# Antibody edits against DsrB

The target is Protein DsrB from Rouxiella badensis: MGQIMKVNDLVTVKTDGGVRREGTVLEVETFYEGVMYLVALEDYPAGIWFFNESQSKDGTFVEPRDA

The starting Fv, numbered sequentially along each chain, is: VH: EVKLVESGPELKKPGETVKISCKASGFTSSVYWMNWVKQAPGKGLKWMGWIFGRTLKPTYADDFKGRFAFSLETSASTAYLQINNLKNEDTATYFCARLDPFTRSMDYWGQGTTLTVSS VL: DIVMTQAPATLSVTPGDRVSLSCRASQSIGSFLYWYQQKSHESPRLLLKYASTLASGIPSRFSGSGSGSDFTLTINSVEPEDVGMYYCQNLFSPPITFGGGTKLEIK

A model of the two together, with the target as the first chain:
């Protein structure tokens, strides 16, 4: 189980091109399968949902910015 | 008290430059978008773009690319709208409005700055 | 760009009437639809967010409904102070766009 981020945390998110972008956690939803994060990006102030699977081996979509 | 206060009315001639200010007070977060919205006399609201508080990077709507520049002076909690080479069509009221990502809404608006551009 | 279309352009009512204002988006925006009131010579005031959630300090006579592309603002008993312009706004994606507005006036 990876680190669980909290509302207002500074994070990086994995995008389709593999380039990570900076964001701010707006909401956190915990499920059996993992944790959903709503993350505000520079061009998406309302946020985009990202999903961190509980057992991911290839890294996570949302990580602490200073990781 | 949280508020946005804009600079006073401007009377200008075509070809001149204007710089409108929007001073924020009572806000503590750097995660926000300061929007600029144009309202020509008797017309509706037109989004001009925004500037992101953390990166200071502006984004302009297509009609406002070129003569328009957004900036932030973070030490003074003040956003600026600069309009170069003024045209008669720039006559309007200009609002600043703060978008808060945690409420995901534009909760706070300045009182508006009236700009008149006439020959 | 997402075009926001409001109807009617002008709505003349009697105090106490229940009124509805229409807003249609040119494509689905989910629930990222916001309503503003603008009284004469004032800045816009946020009324509703996420199509249906009242903004802080807004009277409960205001309500919103809809999702996707068709939205409605309802005032369940109009008061004289409600006179003004009403704008809907897309906040789904930039460019941020507003509807053309509905003017509410008292007969």
């Amino acid at each position: 189980m990876g680190q669980i981020m909290k509302v207002n945390d500074l994070v990086t998110v994995k995008t389709d091109g593999g380039v990570r972008r900076e964001g701010t956690v707006l909401e956190v939803e915990t499920f059996y399968e993992g944790v959903m994060y709503l993350v505000a990006l520079e061009d998406y102030p309302a946020g985009i949902w990202f999903f961190n699977e509980s057992q991911s081996k290839d890294g996570t979509f949302v990580e602490p910015r200073d990781a | 008290e949280v508020k946005l206060v804009e600079s006073g009315p401007e009377l200008k001639k075509p070809g001149e430059t204007v710089k409108i200010s929007c001073k924020a007070s009572g806000f503590t977060s750097s995660v926000y978008w300061m929007n600029w919205v144009k309202q020509a006399p008797g017309k509706g609201l037109k989004w001009m773009g925004w500037i992101f508080g953390r990166t200071l990077k502006p984004t302009y709507a297509d009609d406002f690319k070129g003569r328009f520049a957004f900036s932030l002076e973070t030490s003074a909690s003040t956003a600026y709208l600069q309009i170069n080479n003024l045209k008669n069509e720039d006559t309007a009221t200009y609002f600043c409005a703060r978008l808060d990502p945690f409420t995901r809404s534009m909760d706070y608006w300045g009182q508006g700055t009236t700009l008149t551009v006439s020959s | 760009d997402i075009v926001m279309t409001q109807a009617p352009a002008t709505l003349s009512v009697t105090p106490g009437d229940r009124v509805s204002l229409s807003c249609r988006a040119s494509q689905s925006i989910g629930s990222f639809l916001y309503w503003y009131q603008q009284k004469s010579h004032e800045s816009p005031r946020l009324l509703l967010k996420y199509a249906s959630t009242l903004a802080s300090g807004i009277p409960s006579r205001f309500s919103g409904s809809g999702s996707g592309s068709d939205f409605t603002l309802t005032i369940n008993s109009v008061e004289p102070e409600d006179v003004g312009m009403y704008y809907c706004q897309n906040l789904f994606s930039p460019p941020i766009t507003f509807g053309g507005g509905t003017k509410l006036e008292i007969k």

All structures and effects on binding described here are computed predictions, not measurements.

## CDR-H3 and CDR-H2

What happens when CDR-H3 receives VH L99M and R104Q?

The candidate ranks worse. In the parent sequence, VH Leu99 packs against target Pro45, while VH Arg104 forms a salt bridge with target Glu27 and touches Leu38 and Ala46. Methionine is more flexible than leucine, and glutamine has no charge. The candidate cannot be placed reliably on the target, so neither edit can be singled out, and both are dropped.

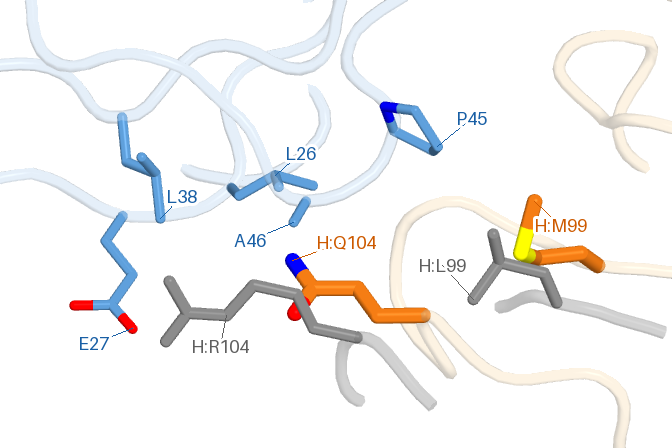
VH R104Q and L99M near target Glu27, Leu38, Pro45 and Ala46, with old side chains gray, new ones orange and target residues blue. Only one of the repeated predictions is pictured each time, with dashes for its possible hydrogen bonds; the text follows the consensus of the predictions, so the two can differ.

How do VH F52Y, K57H and F102L fare together?

Predicted binding is far stronger, and all three edits are carried forward. VH Tyr52 lies against target Glu42 as the phenylalanine did, now with a hydroxyl that may suit an acidic neighbor. VH His57 only grazes Glu42, where the lysine rested against it. VH Leu102 keeps target Asn8 but gives up Val7 and Leu26.

Nearby, VH Pro101 eases off target Leu26. VH Arg54 trades a hydrogen bond to target Thr24 for packing and a salt bridge with Glu22, though it also nears the like-charged Arg65. That new bridge may contribute, but no single edit can take the credit.

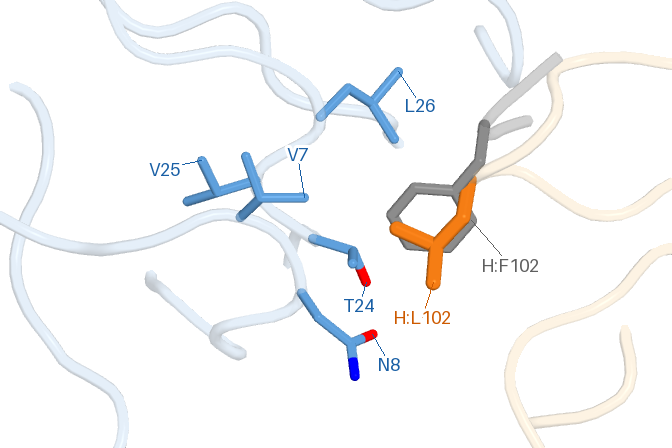
VH F102L beside target Val7, Asn8 and Leu26.

What follows from pairing VH P101L with VL L91F?

This candidate comes out far behind in the prediction and is discarded. VH Pro101 only brushes target Leu26, Ala40 and Pro45, and VL Leu91 in CDR-L3 just reaches target Ala46. Both replacements are bulkier and may crowd the interface, but there is no dependable pose to confirm it.

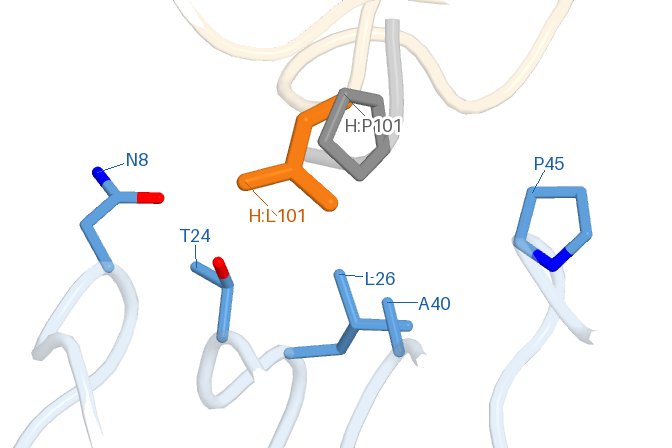
VH P101L with target Leu26, Ala40 and Pro45.

Where do VH Y52H, R54K and L99N leave the design?

It scores far below the parent sequence, which stays in place. The edits alter VH Tyr52 against target Glu42, VH Arg54 against target Leu10 and Glu22, and VH Leu99 against target Pro45. Lysine keeps the charge but lacks arginine's broad hydrogen-bonding tip, and polar asparagine is probably a poor partner for a proline ring. No clear binding arrangement emerges.

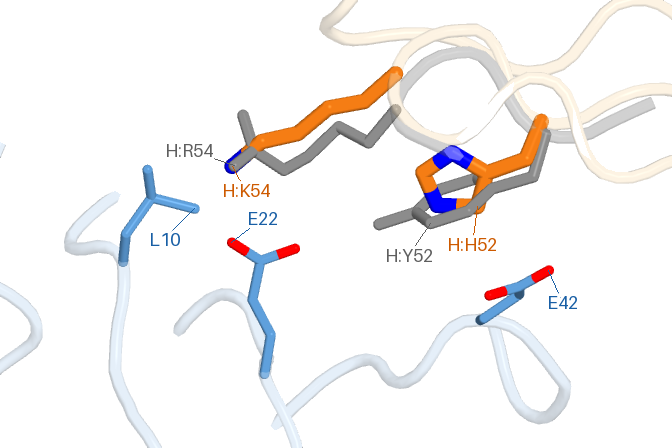
VH R54K and Y52H laid onto the earlier pose, near target Leu10, Glu22 and Glu42.

What is the effect of VH R54N and L99A with VL P94T?

The combination is predicted to be severely damaging and is not kept. Asparagine cannot replace the salt bridge from VH Arg54 to target Glu22, and alanine offers target Pro45 much less surface than VH Leu99 does. VL Pro94 makes only glancing contact with target Asp43, so the VH edits are the likelier causes, though the pose is too uncertain to tell.

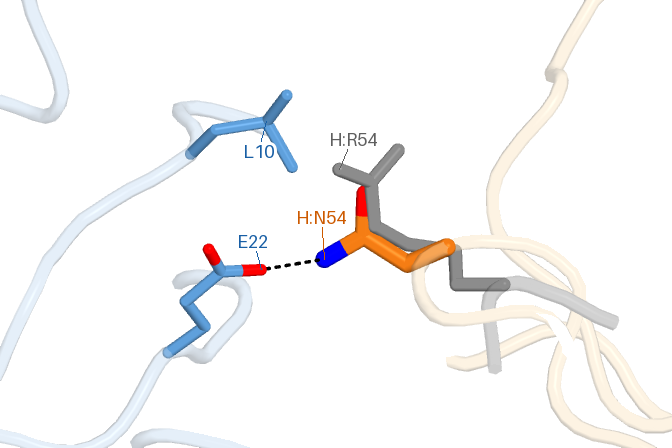
VH R54N alongside target Leu10 and Glu22.

What does VH P101A do alone?

It is predicted to be tolerated, ranking about level, and the parent sequence is retained. VH Ala101 keeps just a faint touch on target Leu26, and VH Arg54 stops packing against target Glu22. The proline ring therefore seems dispensable, as do its marginal contacts with target Ala40 and Pro45.

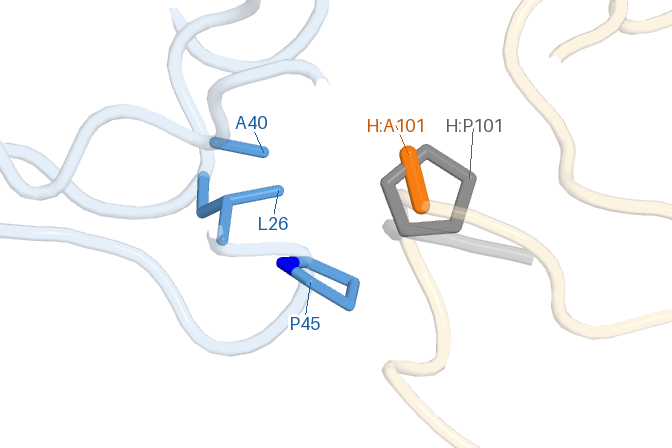
VH P101A near target Leu26, Ala40 and Pro45.

## Around target Glu42 and Ala46

How does VH Y52A combined with VL Y50I compare?

It ranks far worse and is set aside. Alanine removes the ring that VH Tyr52 lays against target Glu42. VL Tyr50 in CDR-L2 has no consistent target contact, though it could support neighboring loops. The model settles on no convincing pose, and either lost ring could be responsible.

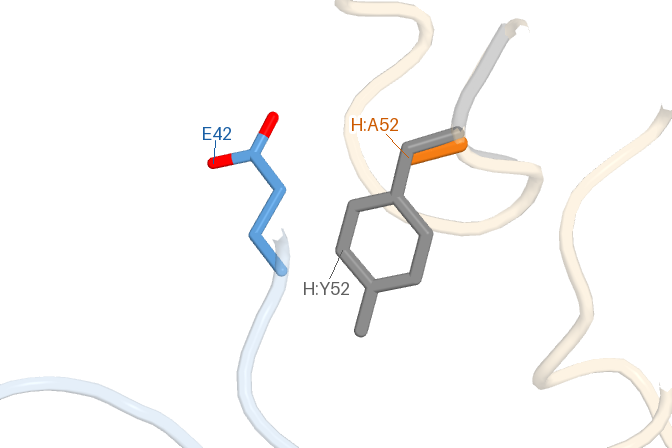
VH Y52A next to target Glu42.

What comes of VH T55N and R104K together with VL F32H?

Predicted binding is weaker, so the edits are left behind. VH Asn55 keeps the threonine's hydrogen bond to target Glu42 but loses its packing. VH Lys104 keeps the salt bridge to target Glu27, without the arginine's packing on Leu26, Glu27 and Ala46. In CDR-L1, VL His32 hardly reaches target Ala46, which the phenylalanine covered.

Elsewhere, VL Pro94 settles against target Asp43, and VH Arg54 packs less on target Glu22. Since the polar bonds at the edited sites survive, the result suggests that close side-chain fit matters too.

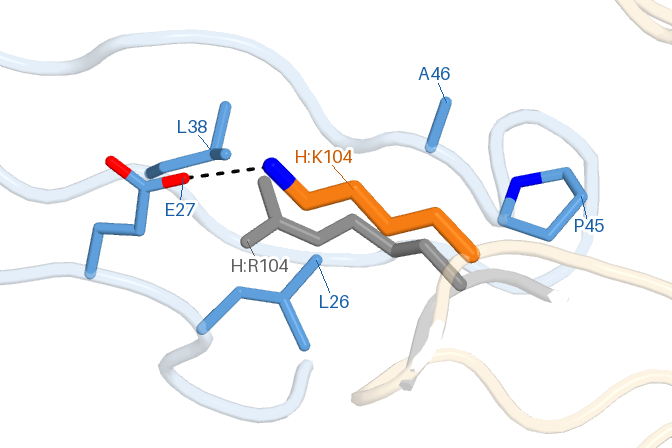
VH R104K with target Leu26, Glu27 and Ala46.

And if the edits are VH R104W and VL F32V?

The candidate falls far behind in the prediction and goes no further. Both original residues rest on target Ala46. Tryptophan puts a rigid, uncharged bulk where VH Arg104 pairs with target Glu27, while valine has less reach than VL Phe32. Reshaping both may spoil the fit, although no trustworthy pose shows how.

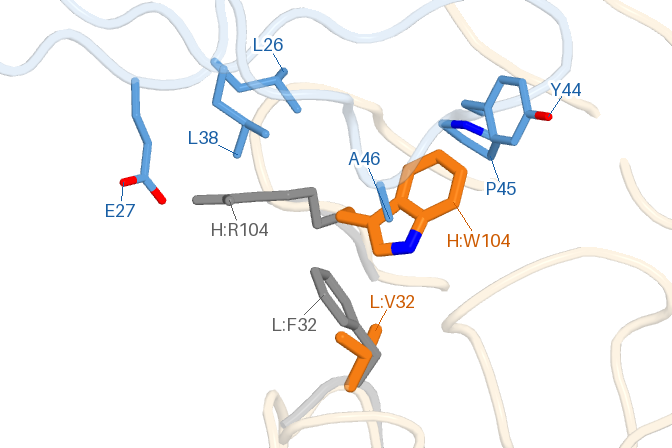
VH R104W and VL F32V laid onto the earlier pose, near target Leu26, Glu27 and Ala46.

## CDR-H2 and CDR-H1

How does CDR-H2 respond to VH Y52P, R54Y and T55Q?

The design scores far below the parent sequence, and none of these edits is kept. VH Tyr52 and Thr55 both contact target Glu42, the threonine through a hydrogen bond, and VH Arg54 bridges to target Glu22. The edits remove the aromatic ring at 52, the charge at 54 and the short hydroxyl side chain at 55. Proline may also distort the loop, and the placement becomes unreliable.

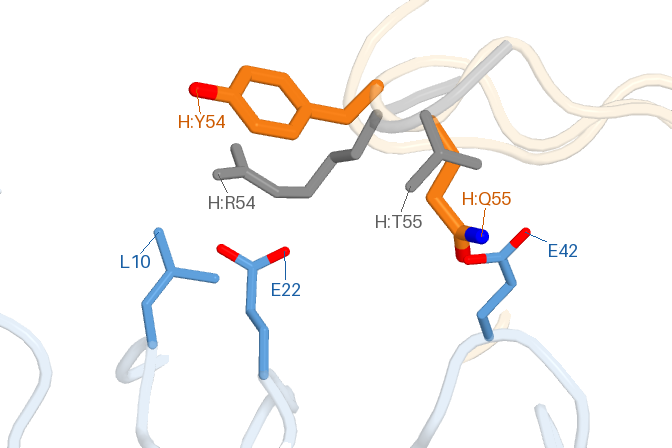
VH R54Y and T55Q laid onto the earlier pose, near target Leu10, Glu22 and Glu42.

What does the prediction make of VH V31L with L99N?

It ranks the pair far worse, leaving the parent sequence unchanged. VH Val31 in CDR-H1 only skims target Leu10 and Thr24, whereas VH Leu99 sits against target Pro45. Every candidate so far that replaces Leu99 lacks a credible pose, this one included. That suggests the leucine matters, though other edits always accompany its loss.

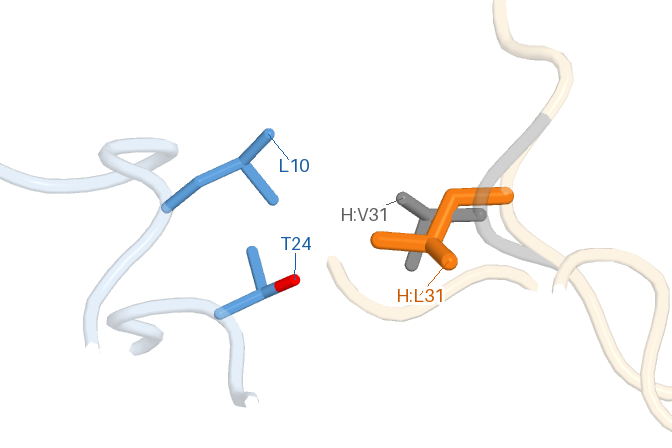
VH V31L beside target Leu10 and Thr24.

What results from VH Y52R and R54Y with VL Y50R?

Predicted binding is far weaker, and the candidate is dropped. The antibody takes a different pose. VH Arg52 forms salt bridges with target Glu27 and Glu29 in place of the tyrosine's contact with Glu42. VH Tyr54 lies against target Thr30, with the Glu22 bridge gone, and VL Arg50 finds no lasting partner. Moving positive charge may draw the loop to another acidic patch, but new salt bridges do not guarantee a better interface.

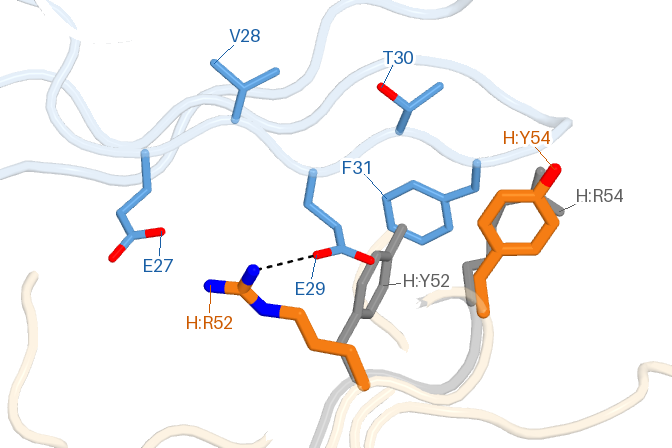
VH R54Y and Y52R near target Glu27, Glu29 and Thr30, with the old binder laid onto the new pose.

## CDR-H3 and neighboring loops

How does VH P101V fare by itself?

It is predicted to be advantageous and joins the parent sequence. VH Val101 packs against target Thr24, where proline made only light contacts with Leu26, Ala40 and Pro45. VH Arg104 loses some packing on target Glu27 but keeps the salt bridge. A compact, branched side chain seems to fit here: alanine brings no gain, and leucine may be too long, although it was tried only alongside another edit.

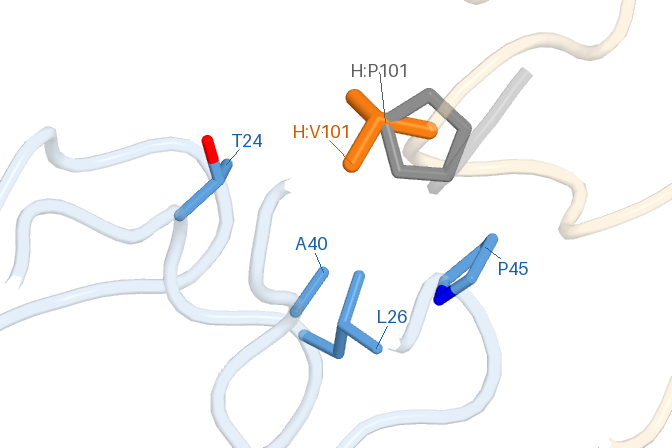
VH P101V with target Thr24, Leu26, Ala40 and Pro45.

What about VH G53S paired with VL P94G?

The pair comes out ahead in the prediction, and both edits are carried forward. Neither glycine nor serine at VH 53 touches the target consistently, and VL Gly94 grazes target Asp43 just as proline did. VH Arg54 stops packing against target Leu10. These contacts do not explain the gain; altered loop flexibility is one possibility.

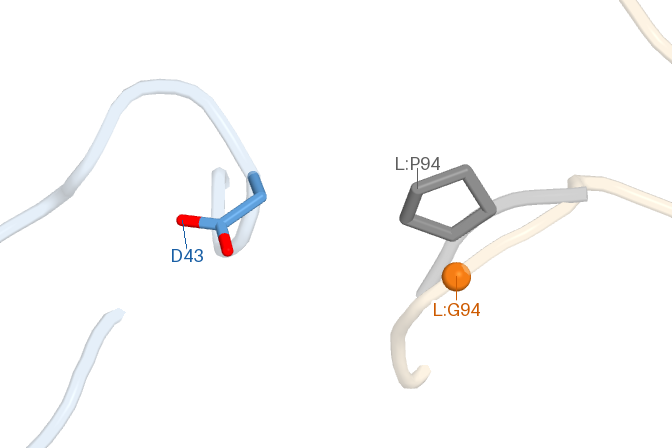
VL P94G next to target Asp43.

What is the outcome of VH S30T with R104Q?

The candidate scores about the same and is not adopted. VH position 30 makes no stable target contact with either residue. VH Gln104 gives up the salt bridge to target Glu27 and the packing on Leu26 and Ala46, but forms a hydrogen bond to the backbone of Pro45. That bond may compensate, which would point toward L99M in the first candidate, although the parent sequence has changed since then.

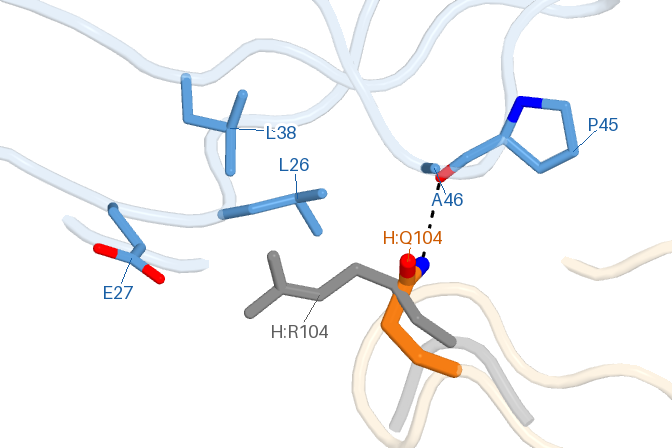
VH R104Q among target Leu26, Glu27, Pro45 and Ala46.

How do VH S29D and R104Q perform with VL I96V?

Predicted binding is essentially unchanged, and the parent sequence stands. VH 29 and VL 96 have no regular target contact before or after editing. VH Gln104 again exchanges the arginine's contacts for a hydrogen bond to the backbone of target Pro45, supporting the idea that this position can do without a charge.

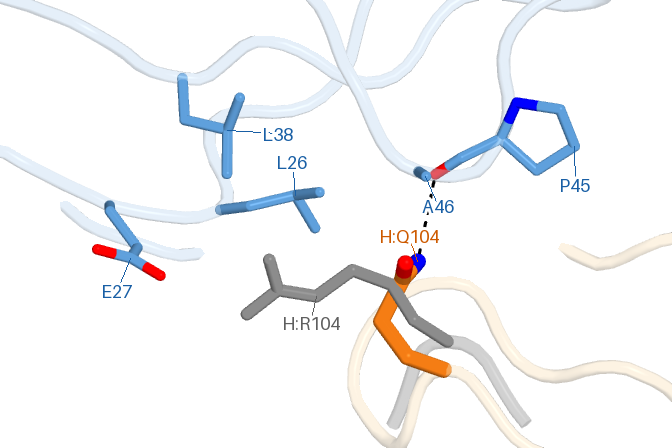
VH R104Q shown with target Glu27, Leu38, Pro45 and Ala46.

## The whole interface

The best design carries VH F52Y, G53S, K57H, P101V and F102L plus VL P94G. It ranks far better than the start, with a confidently predicted interface.

Its sequence is: VH: EVKLVESGPELKKPGETVKISCKASGFTSSVYWMNWVKQAPGKGLKWMGWIYSRTLHPTYADDFKGRFAFSLETSASTAYLQINNLKNEDTATYFCARLDVLTRSMDYWGQGTTLTVSS VL: DIVMTQAPATLSVTPGDRVSLSCRASQSIGSFLYWYQQKSHESPRLLLKYASTLASGIPSRFSGSGSGSDFTLTINSVEPEDVGMYYCQNLFSGPITFGGGTKLEIK

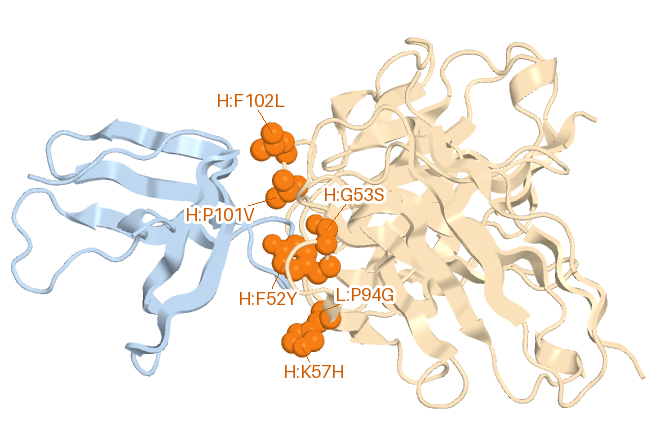
The final complex, with the target pale blue, the binder pale orange and side chains that differ from the start as orange spheres.

The predictions favor a binder that surrounds the target loop from Glu42 to Ala46 with aromatic and nonpolar side chains. VH Trp33 and Tyr52 lie against Glu42, with hydrogen bonds from Trp33 to its backbone and from VH Thr55. VH Trp33, Trp50 and Leu99 cover target Pro45, VL Phe32 covers Ala46, and VL Ser93 meets Tyr44.

On the target's strands, they favor arginine at VH 54 for Glu22, a compact branched residue at VH 101 for Thr24, and leucine at VH 102 beside Asn8. VH 104 accepts either arginine paired with target Glu27 or glutamine bonded to the backbone of Pro45.

They disfavor replacing VH Arg54 or Leu99, losing the six-membered ring at VH 52 or VL 32, and adding much bulk at VH 101 or 104. These cautions come from combined edits, so each remains an inference.